# Reshaping a nanobody interface with XkdN

The starting design was a 112-residue nanobody, modelled with all three CDR loops against the target, XkdN, or possibly one domain of it.

Target sequence: MSMNENMSEEQILDQLFEAAERLPEENVRIQRLDLLLTLRGLTSSKVDQIRERCTIRKTVKGRTEEKVDTETFNALLISEATVKMNVRGLELSGWGDNRITGRMKLSGGEQAVRRMLLAGELDAVGDKVLELSGFGVEIEDLKN

Starting nanobody: EVQLVESGGGLVQAGGSLRLSCVASGITSSIQYMAWYRQPPGNERDWVATIFGTKPRYADSVKGRFTVSRDNAKNTLYLQMNSLEPEDTATYYCWDWLNQIWGQGTLVTVSS

Folding the sequences together gives this model.
Amino acid sequence: MSMNENMSEEQILDQLFEAAERLPEENVRIQRLDLLLTLRGLTSSKVDQIRERCTIRKTVKGRTEEKVDTETFNALLISEATVKMNVRGLELSGWGDNRITGRMKLSGGEQAVRRMLLAGELDAVGDKVLELSGFGVEIEDLKN
Amino acid sequence: EVQLVESGGGLVQAGGSLRLSCVASGITSSIQYMAWYRQPPGNERDWVATIFGTKPRYADSVKGRFTVSRDNAKNTLYLQMNSLEPEDTATYYCWDWLNQIWGQGTLVTVSS
């Protein structure tokens, strides 16, 4: 309801754009590490950028072959989607927090993901990130 | 090089069952972002089912009759097709979202 309130075109568009900017978030816990992750969904453009970063191109007999490095893709996906971490009260900004990468002598958050998570944990977190990013969402068909 | 090879197609009577396989070669990672499509004779390719991580999704026309699953140890995606109808006649393709590649297809013919 509300609302019989008449909104201007500008007000309607402002609300639409604000809604689009509110990406879904969820907290998940990695039980083995007692580690709480705050995950935020990624836009289509961000997922595409991550895929491109992970695309390996090589020339074989004059032809370019492309393959996505799936392990790096999954790790980058998780690193980019993690907006906050907490372990027993210590709050960290994400996998790339200098208190993690500096101590482990890593160049980026995706390396920390690959070093700290078990394979099954990485898969489970990655699946949640994709779910938050709208993969598999059903769209209602109104059939005018 | 990444390749997808479908198999398991053939001729089956209406009401029968068939299981398709899609073997991914050149990949050693888990198969998490794959789909099945089908192309009926003389028509465009239609989406059938997708598996994202552990979560399958199905086209309305196949819900309850088809089941997608995977075997990571064999890098294989499966499509179990039950209660087949003549309208299910098509060439079935598997598709890998991450690498943006298609298989060569396997023909399924359902006779009445």

Numbering runs sequentially along each chain and follows no antibody scheme. Every structure and outcome here is an in silico prediction, and none was measured.

In CDR3, Trp97 and Leu98 lay on a largely hydrophobic surface formed by the target's Val47, Arg51, Val68, Thr70, Phe73 and Phe135, while Asn99 hydrogen-bonded to the backbone of Val68. CDR1 ran from target Lys67, past Thr70 and Phe73, to Asp123. In CDR2, Phe52 rested on target Phe135, Lys55 paired with Glu131, and Arg57 reached the Gly136 backbone.

Each round's substitutions were made in the parent sequence, meaning the best design up to that point. All substitutions are in the nanobody.

## Round 1: Gln32 to Arg, Asn99 to Tyr

The variant ranked worse than the starting design. Gln32 in CDR1 had hydrogen-bonded to target Asp123, and Asn99 in CDR3 to the Val68 backbone. Arginine might suit an acidic neighbour, but no dependable binding mode emerged to show what either larger side chain did.

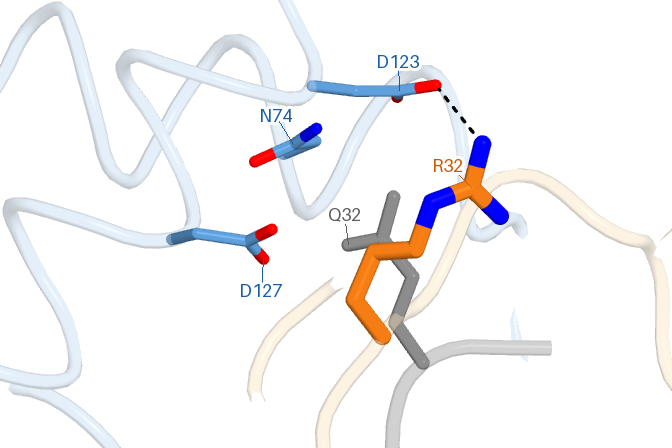
Gln32 to Arg near target Asn74, Asp123 and Asp127, with the old side chain gray, the new one orange and target residues blue. Only one of the repeated predictions is pictured each time, with dashes for its possible hydrogen bonds; a bond that most other predictions lack is treated as absent in the text.

## Round 2: Ser29 to Leu, Asn99 to Tyr, Gln100 to Leu

This combination was predicted to bind worse, and its placement was uncertain. Ser29 had hydrogen-bonded to target Thr70, which a leucine side chain cannot do, while Gln100 had only brushed Arg51. Tyr99 recurred here, though never on its own. The starting design remained the parent.

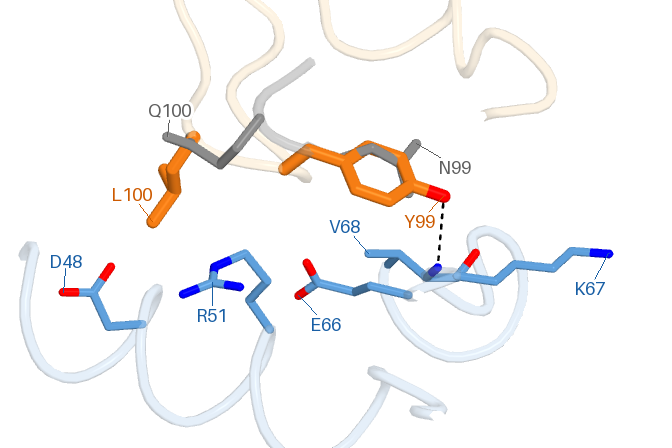
Asn99 to Tyr and Gln100 to Leu, with target Asp48, Arg51 and Glu66 to Val68.

## Round 3: Ser30 to Arg, Gln32 to Ile, Tyr33 to Leu

The modelled interface improved, and all three CDR1 substitutions were kept. Ser30 had hardly reached target Asp123, whereas Arg30 lay along it, hydrogen-bonded to its backbone and formed salt bridges with Asp123 and Asp127.

Ile32 gave up the glutamine's bond to Asp123 and took over Tyr33's place against target Phe73 and Leu130. Leu33 lost the tyrosine's bond to Asn74 and settled on Phe135. The loop now offered positive charge to the acidic patch and aliphatic groups to the hydrophobic one, a plausible reason for the joint gain.

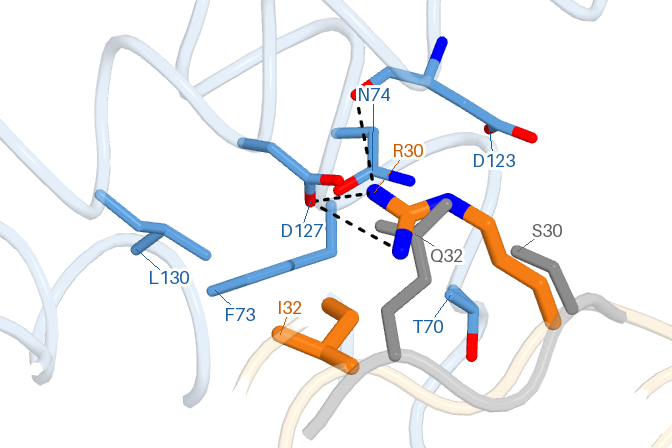
Ser30 to Arg and Gln32 to Ile, with target Thr70, Phe73, Asn74, Asp123, Asp127 and Leu130.

## Round 4: Arg30 to Ser, Lys55 to Trp, Asn99 to Tyr

These substitutions ranked far lower, with no reliable pose. Serine could not reproduce Arg30's pairing with target Asp123 and Asp127. Lys55, by now only grazing Glu131, became a bulky neutral residue, and the small amide at 99 again became a ring. Any of them could have contributed.

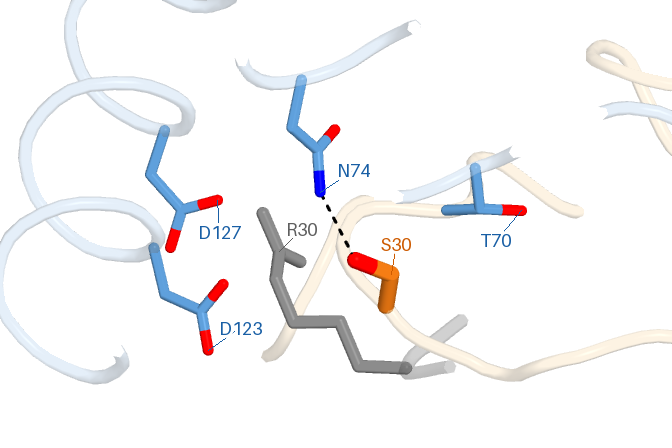
Arg30 to Ser beside target Thr70, Asn74, Asp123 and Asp127.

## Round 5: Ser29 to Gly, Arg57 to Asn

The pair ranked better and entered the parent sequence. Arg57 in CDR2 had drifted to a marginal contact with target Val137, and the shorter Asn57 restored a hydrogen bond to the Gly136 backbone. Position 29 merely skimmed target Thr70 before and after, but neighbouring Thr28 gained a backbone hydrogen bond to it. Glycine's flexibility may have let CDR1 settle closer.

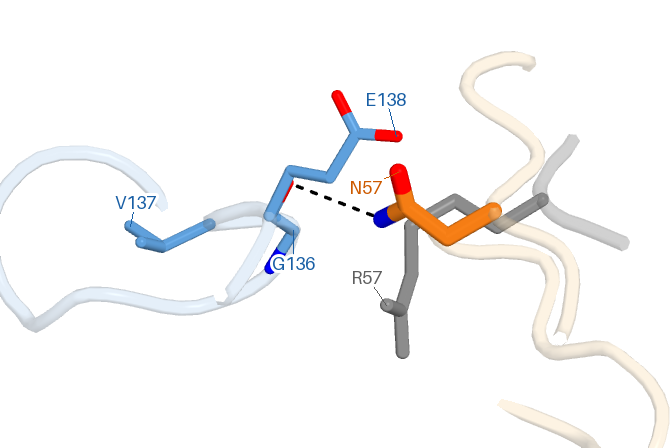
Arg57 to Asn next to target Gly136, Val137 and Glu138.

## Round 6: Phe52 to Tyr, Leu98 to Asp

A far weaker binder was expected, and the complex could not be modelled with confidence. Phe52 had covered target Leu130, Glu131, Phe135 and Gly136, while Leu98 nestled among Arg51, Val68, Thr70 and Phe73. Both substitutions put polar groups at packed positions. Burying a carboxylate at 98 would probably be costly, even near an arginine.

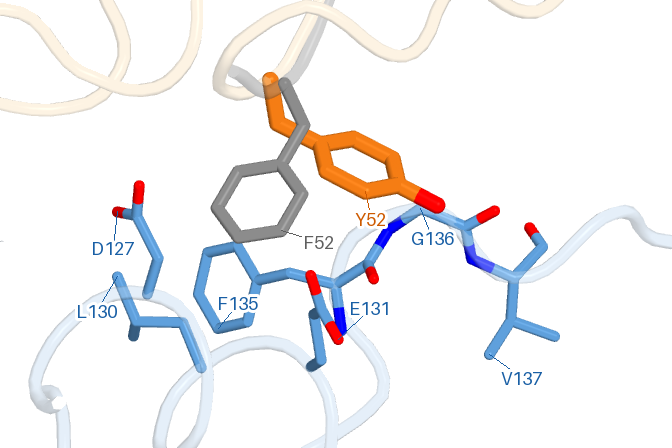
Phe52 to Tyr, superposed on the parent's pose, with target Asp127, Leu130, Glu131 and Phe135 to Val137.

## Round 7: Gly26 to Ser, Ile27 to Val, Asn99 to Asp

The modelled interface deteriorated sharply, leaving no trustworthy pose. Gly26 had made a backbone hydrogen bond to target Lys67, and Ile27 had no lasting contact. Aspartate matches asparagine in size but lacks its hydrogen-bond donor, which may have mattered at the target's Val68 backbone. The CDR1 changes could also be responsible.

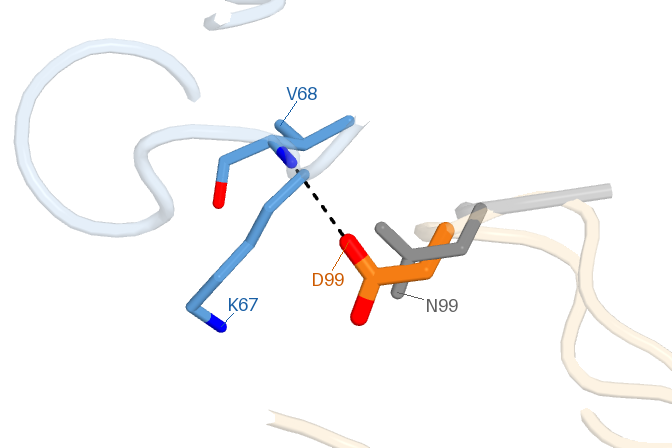
Asn99 to Asp beside target Lys67 and Val68.

## Round 8: Gly26 to Ser, Leu98 to Tyr

This variant was predicted to bind far worse, without a well-defined placement. Tyrosine may be too large for leucine's site between target Val68 and Phe73. However, Ser26 was shared with the previous round, and it may have disturbed the backbone geometry that let Gly26 reach target Lys67.

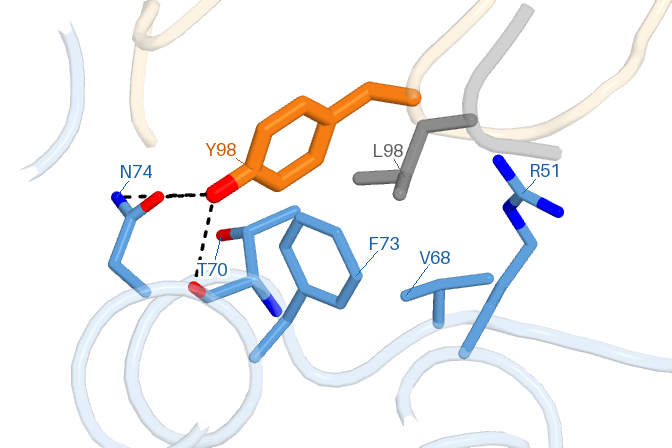
Leu98 to Tyr among target Arg51, Val68, Thr70, Phe73 and Asn74.

## Round 9: Gly53 to Lys, Thr54 to Asp, Pro56 to Thr

This CDR2 set ranked higher and was carried forward. None of the original residues had held a persistent contact, and positions 54 and 56 still did not. Lys53, however, lay against target Asp127 and formed a salt bridge with Glu131, while Lys55 came to rest on Gly136. Reaching more of the acidic helix probably helped, though removing the proline may also have reshaped the loop.

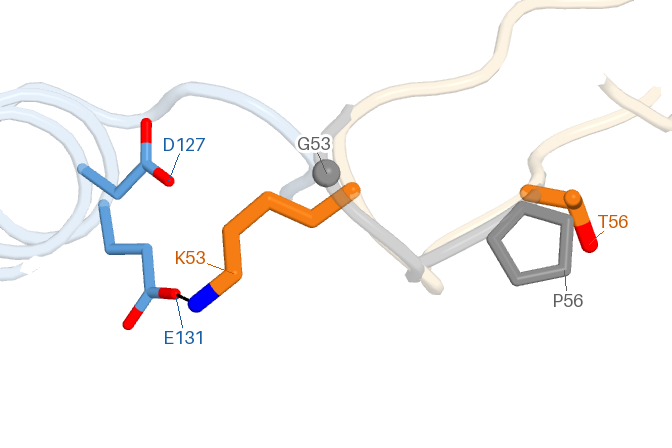
Gly53 to Lys and Pro56 to Thr, with target Asp127 and Glu131.

## Round 10: Gly29 to Ser, Arg30 to Gly, Gln100 to Arg

The design ranked lower than its parent. Gly30 lost all of the arginine's contacts with target Asp123 and Asp127, the likeliest cost. Ser29 pressed on target Thr70, but Thr28's backbone bond there disappeared. Arg100 stayed against target Arg51, bringing like charges together. New contacts from Lys53 to target Asp127 and from Trp97 to Arg51 evidently did not compensate.

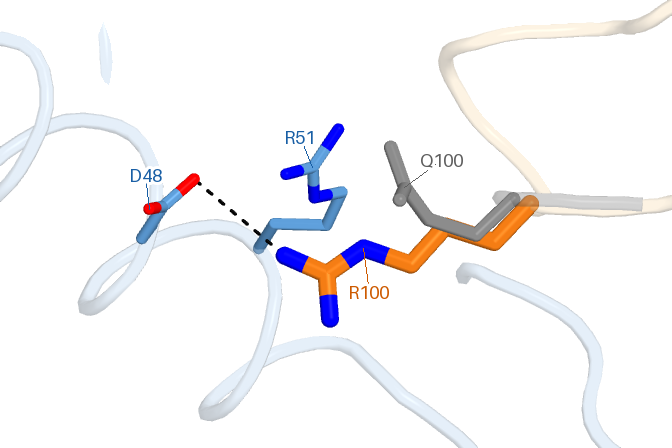
Gln100 to Arg near target Asp48 and Arg51.

## Round 11: Gly26 to Asp, Ile32 to Val, Asn99 to Leu

Binding was predicted to be worse. Asp26 lost the glycine's bond to target Lys67, and the nanobody's Glu1, Val2 and Thr28 also lost contacts. Val32, a carbon shorter than isoleucine, kept target Leu130 but no longer reached Thr70 or Phe73. Leu99 traded the hydrogen bond to Val68 for packing on Thr70. Trp97 and Lys55 gained contacts, but the loosening along CDR1 seems to have outweighed them.

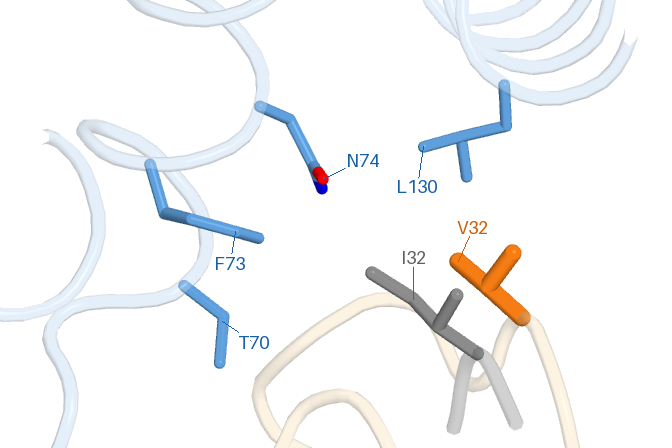
Ile32 to Val facing target Thr70, Phe73, Asn74 and Leu130.

## Round 12: Gly26 to Arg, Thr28 to Pro

With these CDR1 substitutions, the modelled interface deteriorated. Arg26 lost the bond to target Lys67. Thr28 had rested on target Asp69 and bonded through its backbone to Thr70, whereas Pro28 simply leaned on Lys67. Proline has no backbone NH to donate, which could explain that change. Val2 also left target Lys67, and Arg30 lost its bond to the Asp123 backbone.

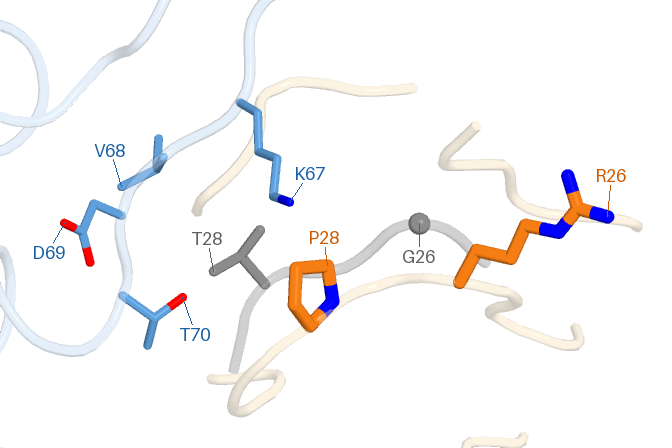
Thr28 to Pro and Gly26 to Arg alongside target Lys67 to Thr70.

## Round 13: Thr28 to Trp, Arg30 to Ile, Phe52 to His

The result ranked far worse and gave no convincing complex. Tryptophan added bulk where CDR1 closely approached target Asp69 and Thr70, and isoleucine removed the charge facing Asp123 and Asp127. Histidine offered a smaller, more polar ring to target Leu130 and Phe135. Their individual effects could not be separated.

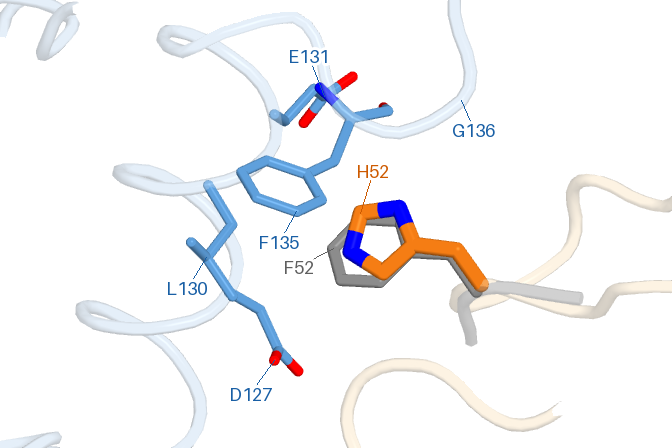
Phe52 to His, with target Asp127, Leu130, Glu131, Phe135 and Gly136.

## Round 14: Gly29 to Tyr, Ile32 to Val

This pair was expected to make a weaker binder. Tyr29 made fuller contact with target Thr70, but the backbone bonds from Gly26 and Thr28 vanished, as though the ring had displaced the loop. Val32 again fell short of target Phe73 and only skimmed Asp127 and Leu130. Trp97 gained packing on target Arg51 and Leu130, and Leu98 exchanged its packing on Arg51 for a backbone bond, apparently without offsetting the losses.

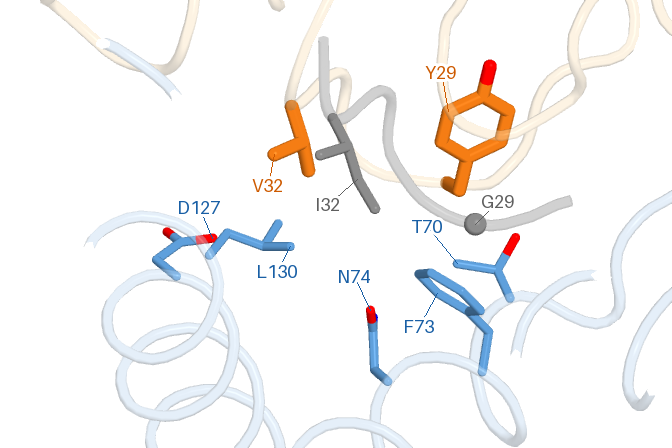
Ile32 to Val and Gly29 to Tyr, with target Thr70, Phe73, Asn74, Asp127 and Leu130.

## Round 15: Thr28 to Lys, Phe52 to Ile

Predicted binding was far worse, with no settled pose. Isoleucine is hydrophobic, but may not replace a flat ring spanning target Leu130, Glu131 and Phe135. Lys28 might have been expected to suit target Asp69, yet it accompanied another large drop. Neither substitution was tested alone.

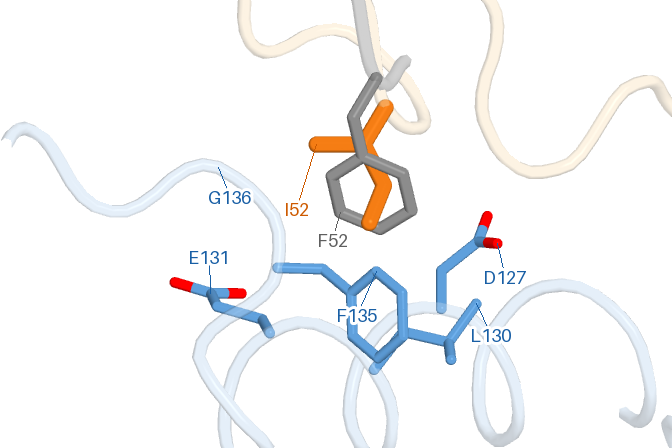
Phe52 to Ile beside target Asp127, Leu130, Glu131, Phe135 and Gly136.

## Round 16: Arg30 to Lys, Thr56 to Tyr, Leu98 to Ile

The variant ranked far lower. Lys30 kept the salt bridge to target Asp127 but lost Asp123 entirely, suggesting that arginine's broad guanidinium group offered more than charge. Ile98 retained target Val68 and Phe73, lost Thr70, and replaced its packing on Arg51 with a backbone bond. Tyr56, like the threonine, stayed clear of the target, and Trp97 gained contact with Leu130. Two conservative substitutions had each thinned a central contact.

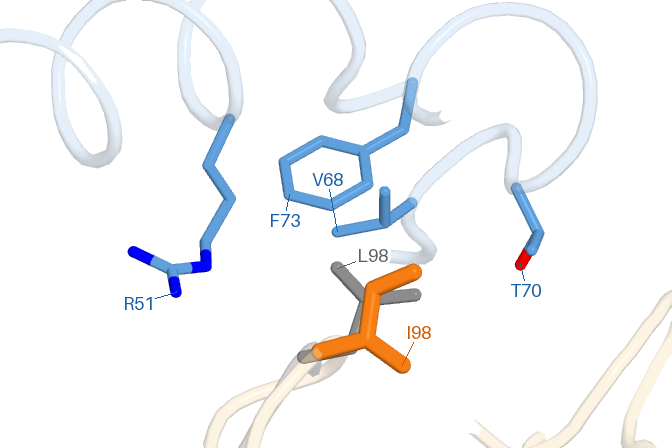
Leu98 to Ile among target Arg51, Val68, Thr70 and Phe73.

## Round 17: Leu33 to Tyr, Lys53 to Thr, Gln100 to Arg

The ranking was essentially unchanged, so the parent sequence stood. Tyr33 sat on target Phe135 as leucine had, although Ile32 lost Phe73 and Leu130. Thr53 kept the contact with target Asp127, and Lys55 took over the salt bridge to Glu131. Arg100 paired with target Asp48 but remained close to the like-charged Arg51. Gains and losses may have cancelled.

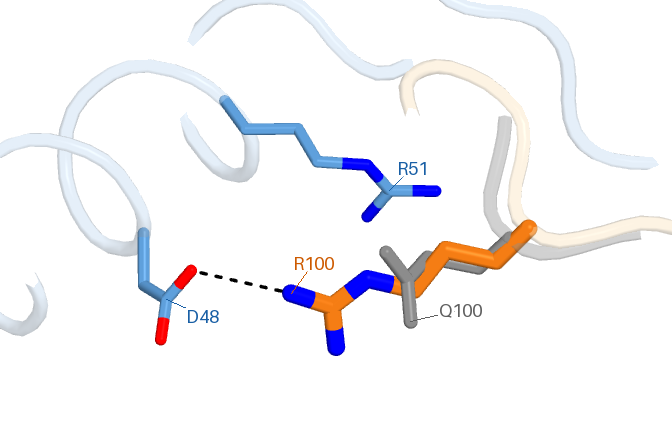
Gln100 to Arg with target Asp48 and Arg51.

## Round 18: Thr28 to Asp, Ile31 to Leu, Lys53 to Thr

These substitutions were predicted to bind better and were kept. Asp28 held the threonine's contacts with target Asp69 and Thr70, added packing on Lys67, and formed a main-chain to main-chain hydrogen bond with Thr70. That closer fit may have outweighed both the like charge of Asp69 and the loss of Gly26's bond to Lys67.

Position 31 stayed out of contact. Thr53 remained on target Asp127, which Phe52 now also reached, and Lys55 again took up Glu131. Because Thr53 had also appeared in a neutral round, it cannot simply be credited with the gain.

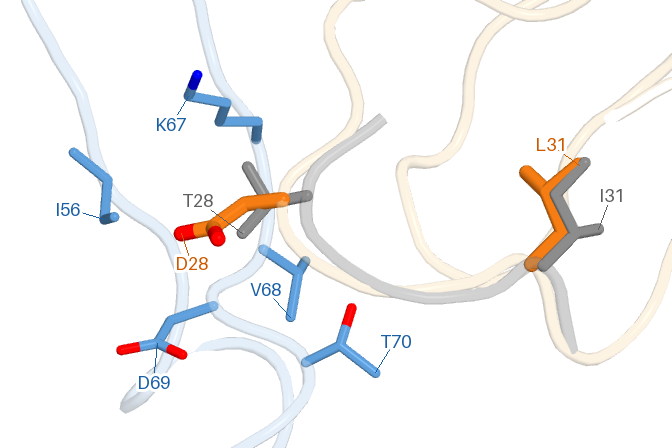
Thr28 to Asp and Ile31 to Leu, with target Ile56 and Lys67 to Thr70.

## The resulting nanobody

The round 18 design was the best overall. It combined the changes from rounds 3, 5, 9 and 18, ranked far better than the start, and had a confidently predicted interface.

Final sequence: EVQLVESGGGLVQAGGSLRLSCVASGIDGRLILMAWYRQPPGNERDWVATIFTDKTNYADSVKGRFTVSRDNAKNTLYLQMNSLEPEDTATYYCWDWLNQIWGQGTLVTVSS

At the margins, framework residues Glu1 and Lys63 formed salt bridges with target Arg63 and Glu138, respectively. Like charges persisted between Glu1 and target Glu65, and between Asp60 and target Asp141.

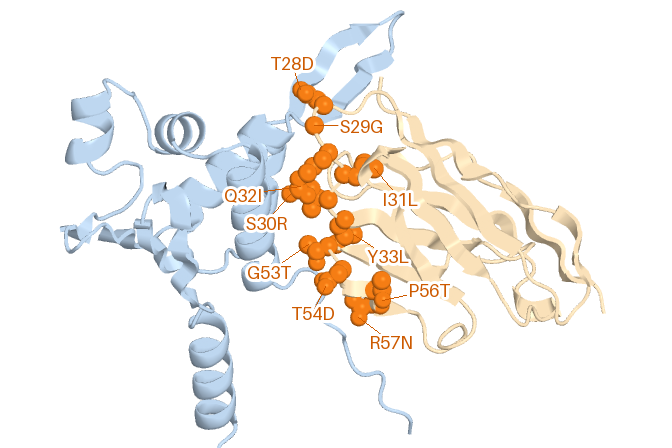
The final complex, with the target pale blue, the nanobody pale orange and side chains differing from the start as orange spheres.

## What XkdN wants from a binder

The predictions favor a hydrophobic core over the target's Val47, Val68, Phe73, Leu130 and Phe135, supplied by Trp97, Leu98, Phe52, Ile32 and Leu33. Shape appears to matter: every variant replacing Phe52 or Leu98 ranked far worse, and both with Val32 ranked worse. Trp97 was never varied.

Along the acidic helix, they favor Arg30 spanning target Asp123 and Asp127, and a lysine at 53 or 55 for Glu131. Small amides at 57 and 99 suit the target backbone at Gly136 and Val68. CDR1 did best running close to target Lys67 through Thr70, with glycines at 26 and 29 and aspartate at 28.

The changes to avoid are bulk or proline at 28, large residues at 29, polar or reshaped side chains at 52 and 98, and replacement of Gly26, Arg30 or Asn99. Since substitutions always came in groups, these preferences remain inferences about predicted binding.